The target is a phosphopantetheine-binding protein from Corynebacterium.

Target sequence: MTEENAVNNHTNEPQLTRESMKAGVGKIMNIPADQVEENESLVDQGLDSLRLVTLIEEWRTDGADIDFHAFLEADTLNEWYELLHI

Starting nanobody, numbered sequentially along the chain: QVQLQESGGGLVQAGGSLRLSCTASGRNFRVLLAGWFRQAPGKEREFVATVLFGTGITDYADSVKGRFTISRDNAKNTVYLQMNSLKPEDTAVYYCAAWIQDLNNPSRADWYWGQGTQVTVSS

Here is the predicted structure of the unmutated complex.
Amino acid sequence: MTEENAVNNHTNEPQLTRESMKAGVGKIMNIPADQVEENESLVDQGLDSLRLVTLIEEWRTDGADIDFHAFLEADTLNEWYELLHI
Amino acid sequence: QVQLQESGGGLVQAGGSLRLSCTASGRNFRVLLAGWFRQAPGKEREFVATVLFGTGITDYADSVKGRFTISRDNAKNTVYLQMNSLKPEDTAVYYCAAWIQDLNNPSRADWYWGQGTQVTVSS
């Protein structure tokens, strides 16, 4: 079982990138992606709890292996990147 | 299986107060976020308030800010809604909802919903 997983590389398909995650946050907040601050609190930038859950569920449906507890404890996009090792 | 059980609804005069409670029960789960939604007859269900169970961060609909307070008790898997200064337009069925992680499969979480409790505010 573990050795079969060694054949699976990391995270190329389907997967999130810093660019796509930043764009996703911008889209759900109705702001341009380049106005999303990666080192500032997502909640302070206006990402309310329902939009947050919606975004995370969308990414999981796209195949991302997200630890929801860890993601909800994080405060910034950069922390999410670290949890995903990207 | 996880179940949500609500209590505390009822009839109250305008200006009055009610306190709703909702408890999650089951096995091998963690409540990540919980809150309240409401639906008046002929209208769509609308967001009222949520709280993140880990951090305690809250969100409120503009229509209830300053009048409603959401809180939680992590140890009891319970979320509360203290409703003050009630108005007739607060009349609705109030639904508890929680986003709950499966501890046997931690990358999975789903919404669970209560059956609703009626709140009626008379003028």
């Amino acid at each position: 079982m573990t050795e079969e997983n060694a054949v699976n590389n990391h995270t190329n398909e389907p997967q999130l990138t810093r660019e796509s995650m930043k764009a996703g946050v911008g889209k759900i907040m109705n702001i341009p992606a380049d106005q999303v601050e990666e080192n500032e609190s997502l909640v302070d930038q206006g990402l309310d709890s329902l939009r947050l859950v919606t975004l995370i569920e969308e990414w999981r449906t796209d195949g991302a292996d997200i630890d929801f507890h860890a993601f909800l404890e994080a405060d910034t996009l950069n922390e999410w990147y670290e949890l995903l090792h990207i | 299986q996880v179940q949500l059980q609500e209590s505390g609804g009822g009839l109250v005069q305008a200006g009055g107060s009610l306190r709703l409670s909702c408890t999650a029960s089951g096995r091998n789960f963690r409540v990540l976020l919980a809150g309240w939604f409401r639906q008046a007859p002929g209208k769509e269900r609308e967001f009222v308030a949520t709280v993140l169970f880990g951090t305690g961060i809250t969100d409120y609909a503009d229509s209830v800010k300053g009048r409603f307070t959401i809180s939680r008790d992590n140890a009891k898997n319970t979320v509360y809604l203290q409703m003050n200064s009630l108005k007739p337009e607060d009349t609705a069925v109030y639904y508890c909802a929680a986003w709950i992680q499966d501890l046997n499969n931690p990358s999975r979480a789903d919404w669970y919903w209560g059956q609703g409790t009626q709140v009626t505010v008379s003028s």

All structures here are computed rather than measured, so every effect on binding is a prediction.

## Trial 1: position 111

With tryptophan 111 changed to valine, the binder is predicted to bind the target less readily. In the parent, this CDR3 tryptophan lies against Leu50 and Val53, nonpolar residues on a target helix. Valine is also nonpolar but probably too short to cover them, and the variant has no reliable modelled pose. The starting design remains the parent.

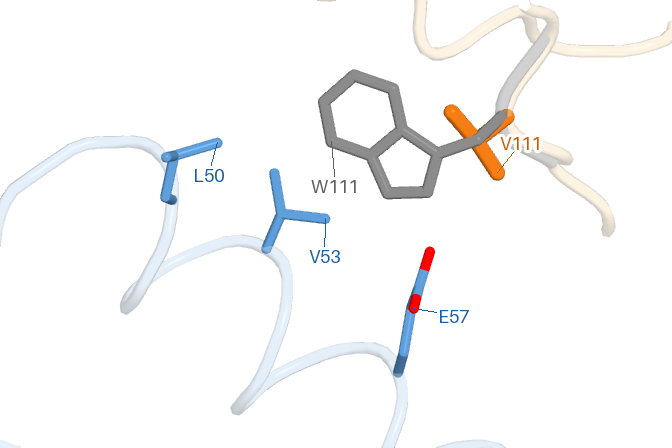
Tryptophan 111 to valine, laid onto the parent's pose near target Leu50, Val53 and Glu57, with the old side chain gray, the new one orange and target residues blue. Each close-up shows one of several predicted models, with close polar atoms joined by dashes; a bond that most other predictions lack is treated as absent in the text.

## Trial 2: positions 32, 33 and 107

Introducing leucine 32 to valine, leucine 33 to valine and serine 107 to glycine lowers the binder's predicted affinity. In CDR1, Leu32 rests on the target's Phe68, His69 and Leu72, and Leu33 on its Ser49. In CDR3, Ser107 hydrogen bonds to target Asp65. Each side chain is shortened or removed, and no convincing complex emerges. Their separate effects are unknown, and the parent is kept.

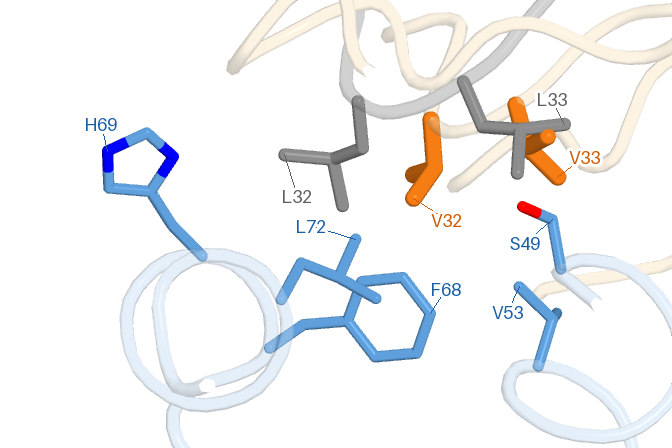
Leucine 32 to valine and leucine 33 to valine, with target Ser49, Val53, Phe68, His69 and Leu72.

## Trial 3: positions 32, 33 and 109

Modelling estimates that leucine 32 to proline, leucine 33 to arginine and alanine 109 to proline together diminish binding. The parent's Ala109, in CDR3, shares target Phe68 with Leu32. Prolines could distort both loops, while arginine brings bulk and charge to the spot beside target Ser49. Any of these might explain the uncertain pose, and none is retained.

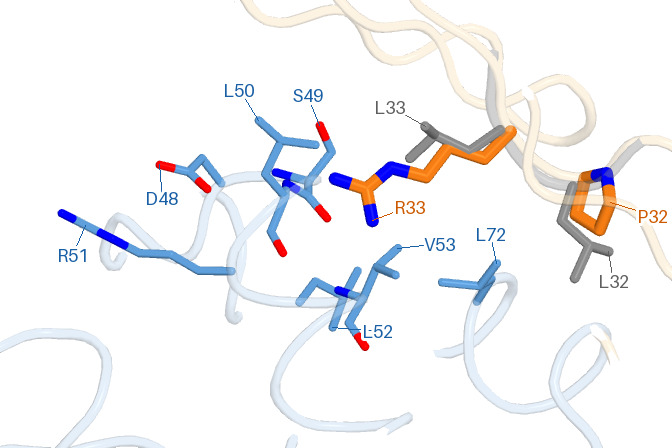
Leucine 33 to arginine and leucine 32 to proline, laid onto the parent's pose near target Asp48 through Val53 and Leu72.

## Trial 4: positions 54 and 99

The variant with glycine 54 to asparagine and tryptophan 99 to asparagine is expected to bind the target worse. Gly54, in CDR2, only grazes target Glu73. Trp99, in CDR3, spreads across the target's Val53, Ile56, Glu57, Phe68 and Leu72 and hydrogen bonds to Glu57. A small polar amide seems a poor cover for this largely nonpolar surface, although position 54 may also contribute. The variant cannot be placed with confidence, and the parent stands.

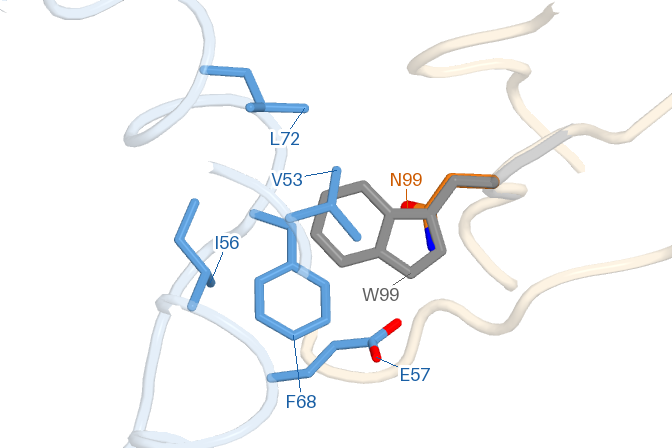
Tryptophan 99 to asparagine, laid onto the parent's pose near target Val53, Ile56, Glu57, Phe68 and Leu72.

## Trial 5: positions 57, 99 and 107

What isoleucine 57 to threonine, tryptophan 99 to phenylalanine and serine 107 to glutamine produce is much tighter predicted binding. In CDR2, Thr57 settles against target Val43, which isoleucine only brushed. Phe99 keeps a ring against the target's Val53, Glu57 and Phe68, giving up Ile56, Leu72 and the hydrogen bond to Glu57. Gln107 still bonds to target Asp65 and adds a backbone hydrogen bond to target Arg60. Elsewhere, binder Thr50 loses its bond to target Ser49.

The gain belongs to the set, but it shows that the hydrogen bonds lost here are dispensable. This variant becomes the parent.

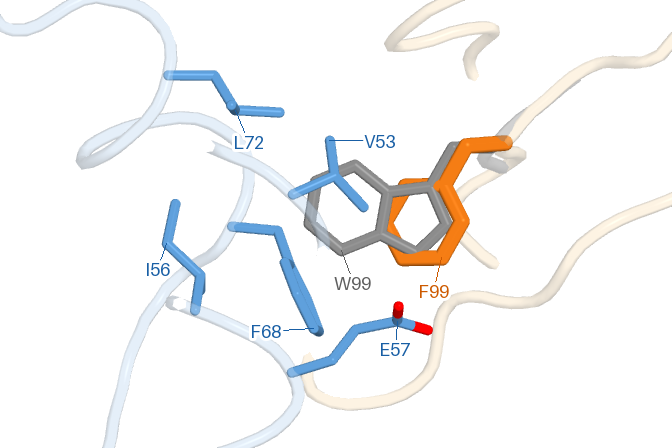
Tryptophan 99 to phenylalanine, with target Val53, Ile56, Glu57, Phe68 and Leu72.

## Trial 6: position 33

With leucine 33 changed to phenylalanine, the binder is predicted to bind far less readily. Leucine contacts target Ser49, and the ring extends to Leu50 and Val53 as well. The contacts alone do not explain the loss, though the ring may crowd that helix. Touching more of the target is no guarantee of a better fit, and Leu33 stays.

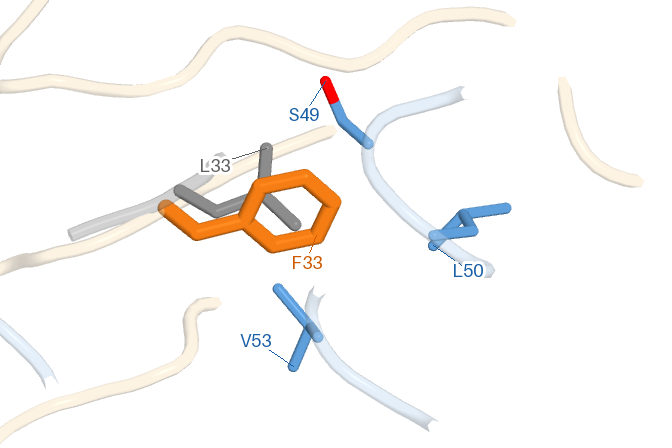
Leucine 33 to phenylalanine, with target Ser49, Leu50 and Val53.

## Trial 7: position 59

Introducing aspartate 59 to tyrosine sharply lowers predicted affinity. This CDR2 aspartate sits against target Asp48 and hydrogen bonds to both the backbone and the side chain of target Ser49. A compact carboxylate is well suited to accepting such bonds, and a bulky phenol probably cannot match its geometry. No dependable pose is found, so Asp59 is kept.

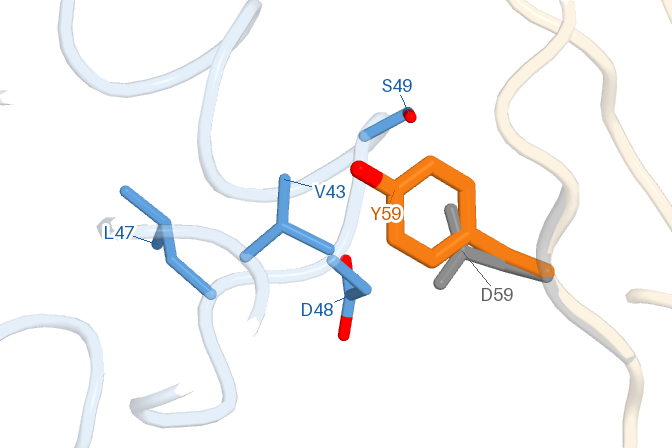
Aspartate 59 to tyrosine, laid onto the parent's pose near target Val43, Leu47, Asp48 and Ser49.

## Trial 8: positions 32 and 57

Modelling estimates that leucine 32 to aspartate with threonine 57 to aspartate greatly diminishes binding. Leu32 covers the target's Phe68, His69 and Leu72, and Thr57 meets its Val43. Burying carboxylates on these mostly nonpolar patches would strip them of water with little in return, and the target is already acidic. Either substitution could account for the unresolved pose, and both are dropped.

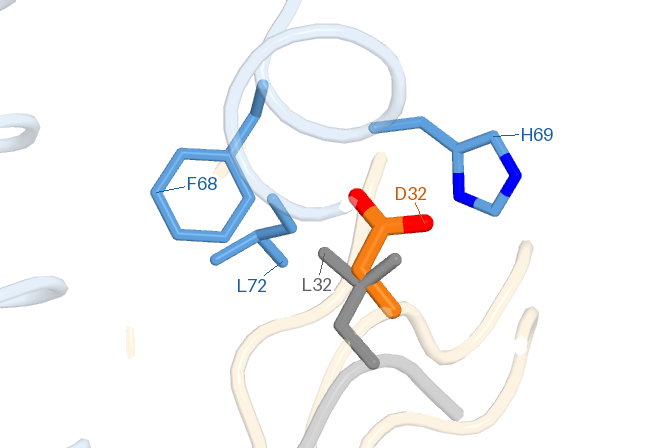
Leucine 32 to aspartate, with target Phe68, His69 and Leu72.

## Trial 9: positions 101 and 107

The variant with glutamine 101 to arginine and glutamine 107 to glutamate is expected to bind much worse. In the parent's CDR3, Gln101 skims the target's Asp67 and His69, while Gln107 bonds to its Arg60 and Asp65. Glutamate would replace a hydrogen bond donor with a charge that repels Asp65, perhaps explaining why no clear pose appears. The arginine's own effect is unknown. The parent is unchanged.

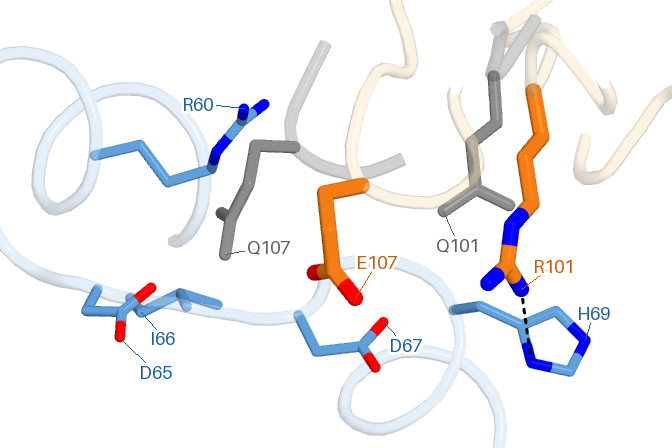
Glutamine 107 to glutamate and glutamine 101 to arginine, with target Arg60, Asp65, Ile66, Asp67 and His69.

## Trial 10: positions 52, 55 and 108

What leucine 52 to aspartate, threonine 55 to serine and arginine 108 to leucine produce is much weaker predicted binding. In CDR2, Leu52 nestles against the target's Ser49 and Leu72. Thr55 lies at the fringe of target Leu72 and Glu73, and Arg108 in CDR3 at the fringe of target Arg60. Charging the well-packed leucine is a plausible, unproven reason that the pose becomes unreliable. All three are discarded.

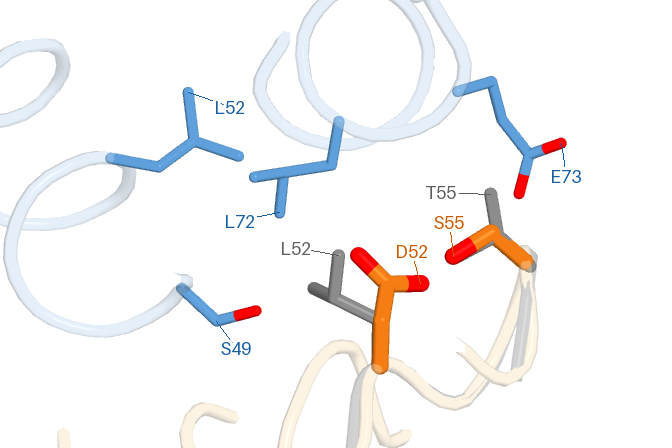
Leucine 52 to aspartate and threonine 55 to serine, laid onto the parent's pose near target Ser49, Leu52, Leu72 and Glu73.

## Trial 11: position 99

With phenylalanine 99 changed to serine, the binder is predicted to bind far less readily. Serine is too small to replace the ring against the target's Val53, Glu57 and Phe68, and the complex no longer models convincingly. This lone substitution supports what trial 4 suggested: the site appears to need a large nonpolar surface. Phe99 stays.

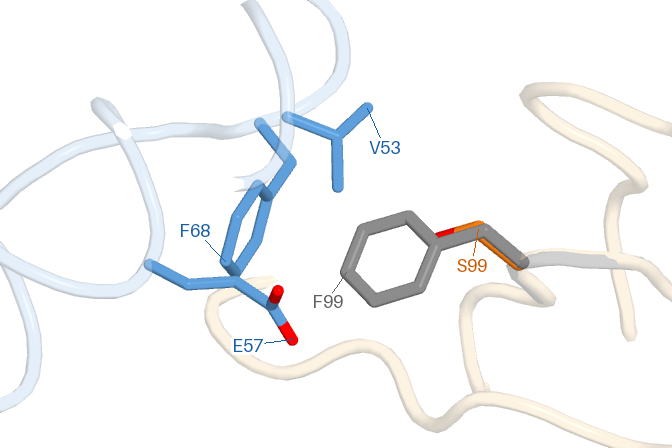
Phenylalanine 99 to serine, laid onto the parent's pose near target Val53, Glu57 and Phe68.

## Trial 12: position 107

Introducing glutamine 107 to proline greatly lowers predicted affinity. The backbone hydrogen bond to target Arg60 survives, but the bond to target Asp65 disappears. Proline has no hydrogen bond donor and also restricts the backbone, so the result suggests that this position needs to donate to the target loop. The parent is retained.

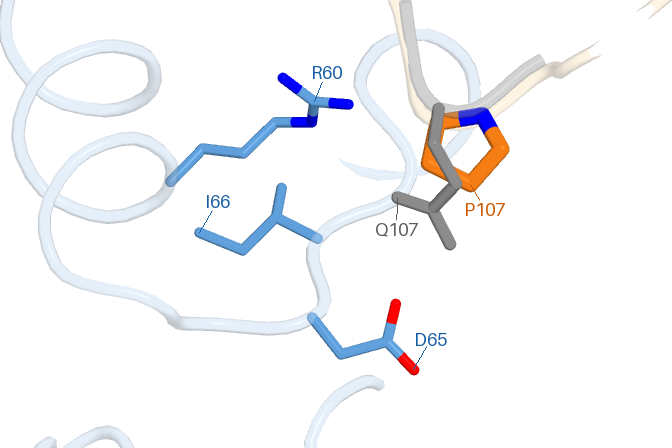
Glutamine 107 to proline, with target Arg60, Asp65 and Ile66.

## Trial 13: position 59

Modelling estimates that aspartate 59 to serine strongly diminishes binding. Serine makes only glancing contact with the target's Asp48 and Ser49, and the hydrogen bonds are gone. Binder Asp110 also ends up near the like charge of target Glu57. Since both tyrosine and serine fall short, the site seems to depend on the carboxylate's particular reach and bonding. Asp59 remains.

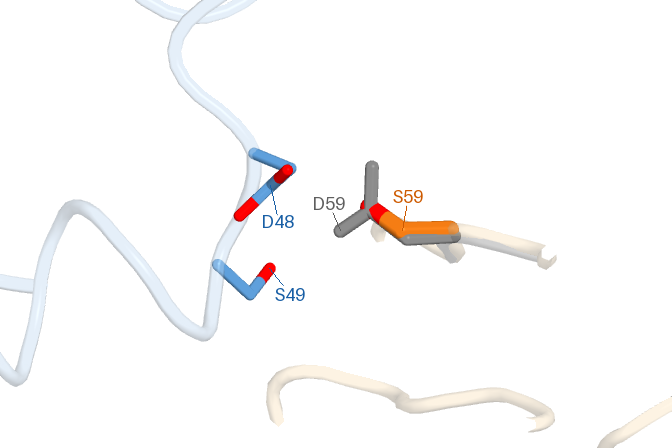
Aspartate 59 to serine, with target Asp48 and Ser49.

## Trial 14: positions 32, 55 and 99

The variant with leucine 32 to phenylalanine, threonine 55 to serine and phenylalanine 99 to methionine is expected to bind much worse. The parent's Leu32 and Phe99 both meet target Phe68, while Thr55 is peripheral. Positions 32 and 99 stay nonpolar, yet no trustworthy pose results. Shape may therefore matter as well as hydrophobicity, though no single substitution can be blamed. The parent stands.

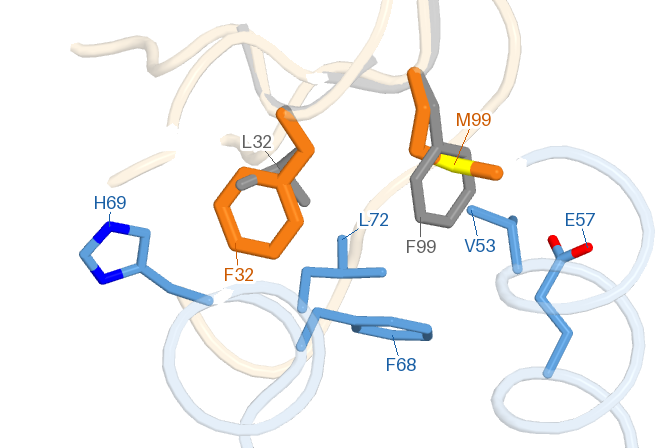
Leucine 32 to phenylalanine and phenylalanine 99 to methionine, laid onto the parent's pose near target Val53, Glu57, Phe68, His69 and Leu72.

## Trial 15: positions 107 and 108

What glutamine 107 to asparagine and arginine 108 to aspartate produce is tighter predicted binding. Asn107 keeps the backbone bond to target Arg60 and trades the bond to Asp65 for one to the backbone of Ile66, fitting against all three. Asp108 has no lasting target contact, but it removes a positive charge from near Arg60. Binder Gln101 also gains a hydrogen bond to target Asp67.

The shorter amide may draw CDR3 closer, and reduced repulsion may help, but the two effects cannot be separated. Both substitutions pass into the new parent.

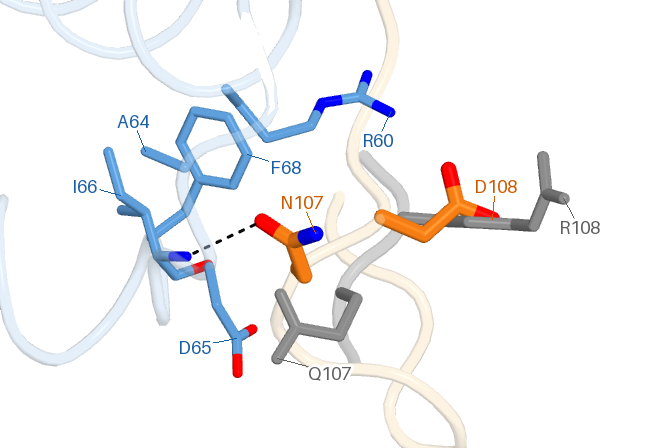
Glutamine 107 to asparagine and arginine 108 to aspartate, with target Arg60, Ala64, Asp65, Ile66 and Phe68.

## Trial 16: position 54

With glycine 54 changed to leucine, the binder is predicted to bind far less readily. Glycine scarcely reaches target Glu73, so lost contact does not explain the uncertain pose. CDR2 may need a backbone shape that glycine adopts easily, or may lack room for a side chain. Either would also fit the asparagine in trial 4. Gly54 is kept.

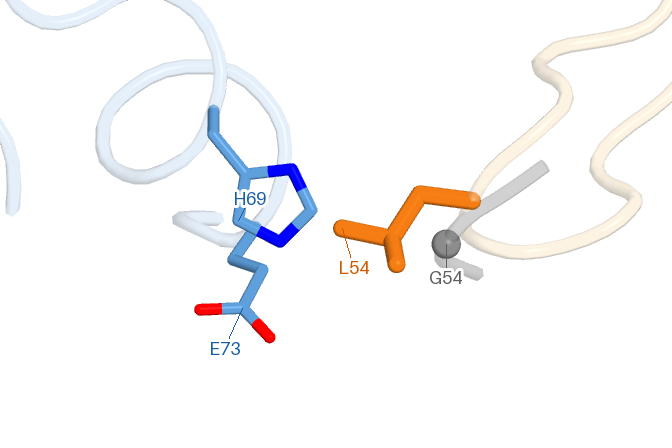
Glycine 54 to leucine, with target His69 and Glu73.

## Trial 17: positions 33, 52 and 99

Introducing leucine 33 to alanine, leucine 52 to phenylalanine and phenylalanine 99 to asparagine sharply lowers predicted affinity. In this parent, Leu33 meets the target's Ser49 and Val53, Leu52 its Ser49 and Leu72, and Phe99 its Val53, Glu57 and Phe68. No credible complex is modelled. Given trial 11, losing the ring at 99 could suffice, so little is learned about the other positions. The parent is unchanged.

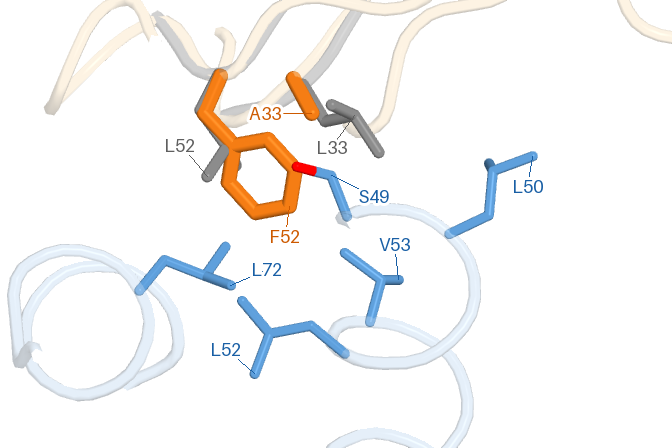
Leucine 52 to phenylalanine and leucine 33 to alanine, laid onto the parent's pose near target Ser49, Leu50, Leu52, Val53 and Leu72.

## Trial 18: position 103

Modelling estimates that leucine 103 to proline boosts binding. Neither side chain makes lasting contact with the target, but other CDR3 residues gain. Asn107 adds a backbone-to-backbone hydrogen bond with target Ile66, and Asp110 forms a salt bridge with target Arg60. In CDR1, Leu33 loses touch with target Val53. Proline probably acts indirectly, holding CDR3 in a shape that suits the target. The substitution is carried forward.

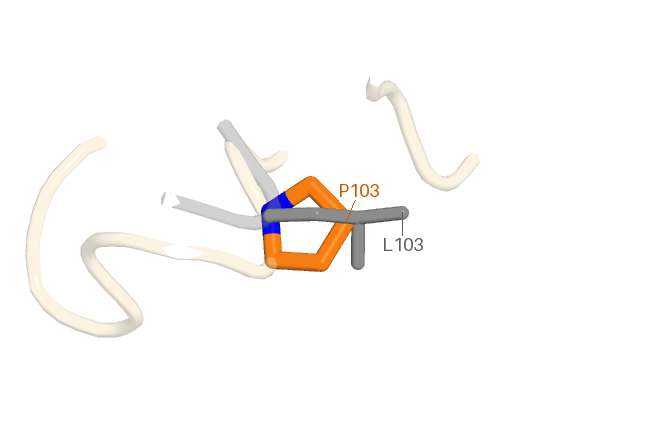
Leucine 103 to proline, with no target residue near enough to be drawn.

## The resulting design

The trial 18 variant is the best overall, with a confidently modelled interface and far stronger predicted binding than the start. It carries Thr57, Phe99, Pro103, Asn107 and Asp108.

Final sequence: QVQLQESGGGLVQAGGSLRLSCTASGRNFRVLLAGWFRQAPGKEREFVATVLFGTGTTDYADSVKGRFTISRDNAKNTVYLQMNSLKPEDTAVYYCAAFIQDPNNPNDADWYWGQGTQVTVSS

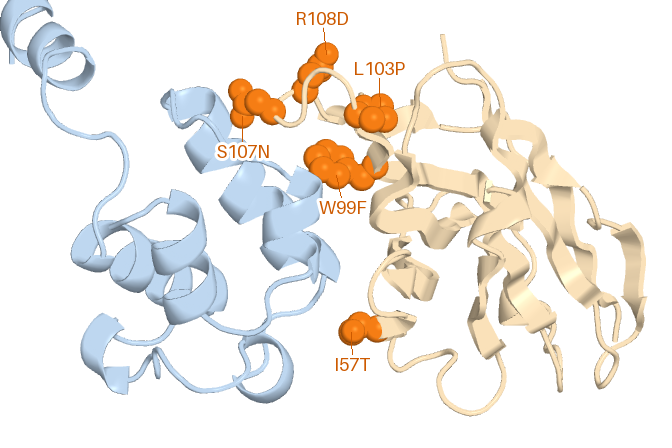
The final complex, with the target pale blue, the binder pale orange and side chains that differ from the start as orange spheres.

## What the target wants

The predictions favor well-fitted nonpolar cover for the target's helices. The binder's Trp111, Thr50 and framework Phe37 and Phe47 gather around target Leu50. An aromatic ring at 99 spans target Val53 and Phe68, leucines at 32 and 52 meet target Leu72, and Thr57 meets target Val43.

They also favor precise polar partners: aspartate at 59 for target Ser49, and a hydrogen bond donor at 107, asparagine in the best design, for the target's Asp65–Ile66 loop. Binder Gln101 bonds to target Asp67, Pro106 pairs backbones with target Phe68, and Asp110 answers target Arg60. Glycine at 54 and proline at 103 appear to support the loop shapes.

The predictions argue against small side chains at 99 or 111, phenylalanine at 33, leucine at 54, proline at 107 and replacing Asp59. Less certainly, because they appear only in combinations, they disfavor acidic residues at 32, 52, 57 and 107.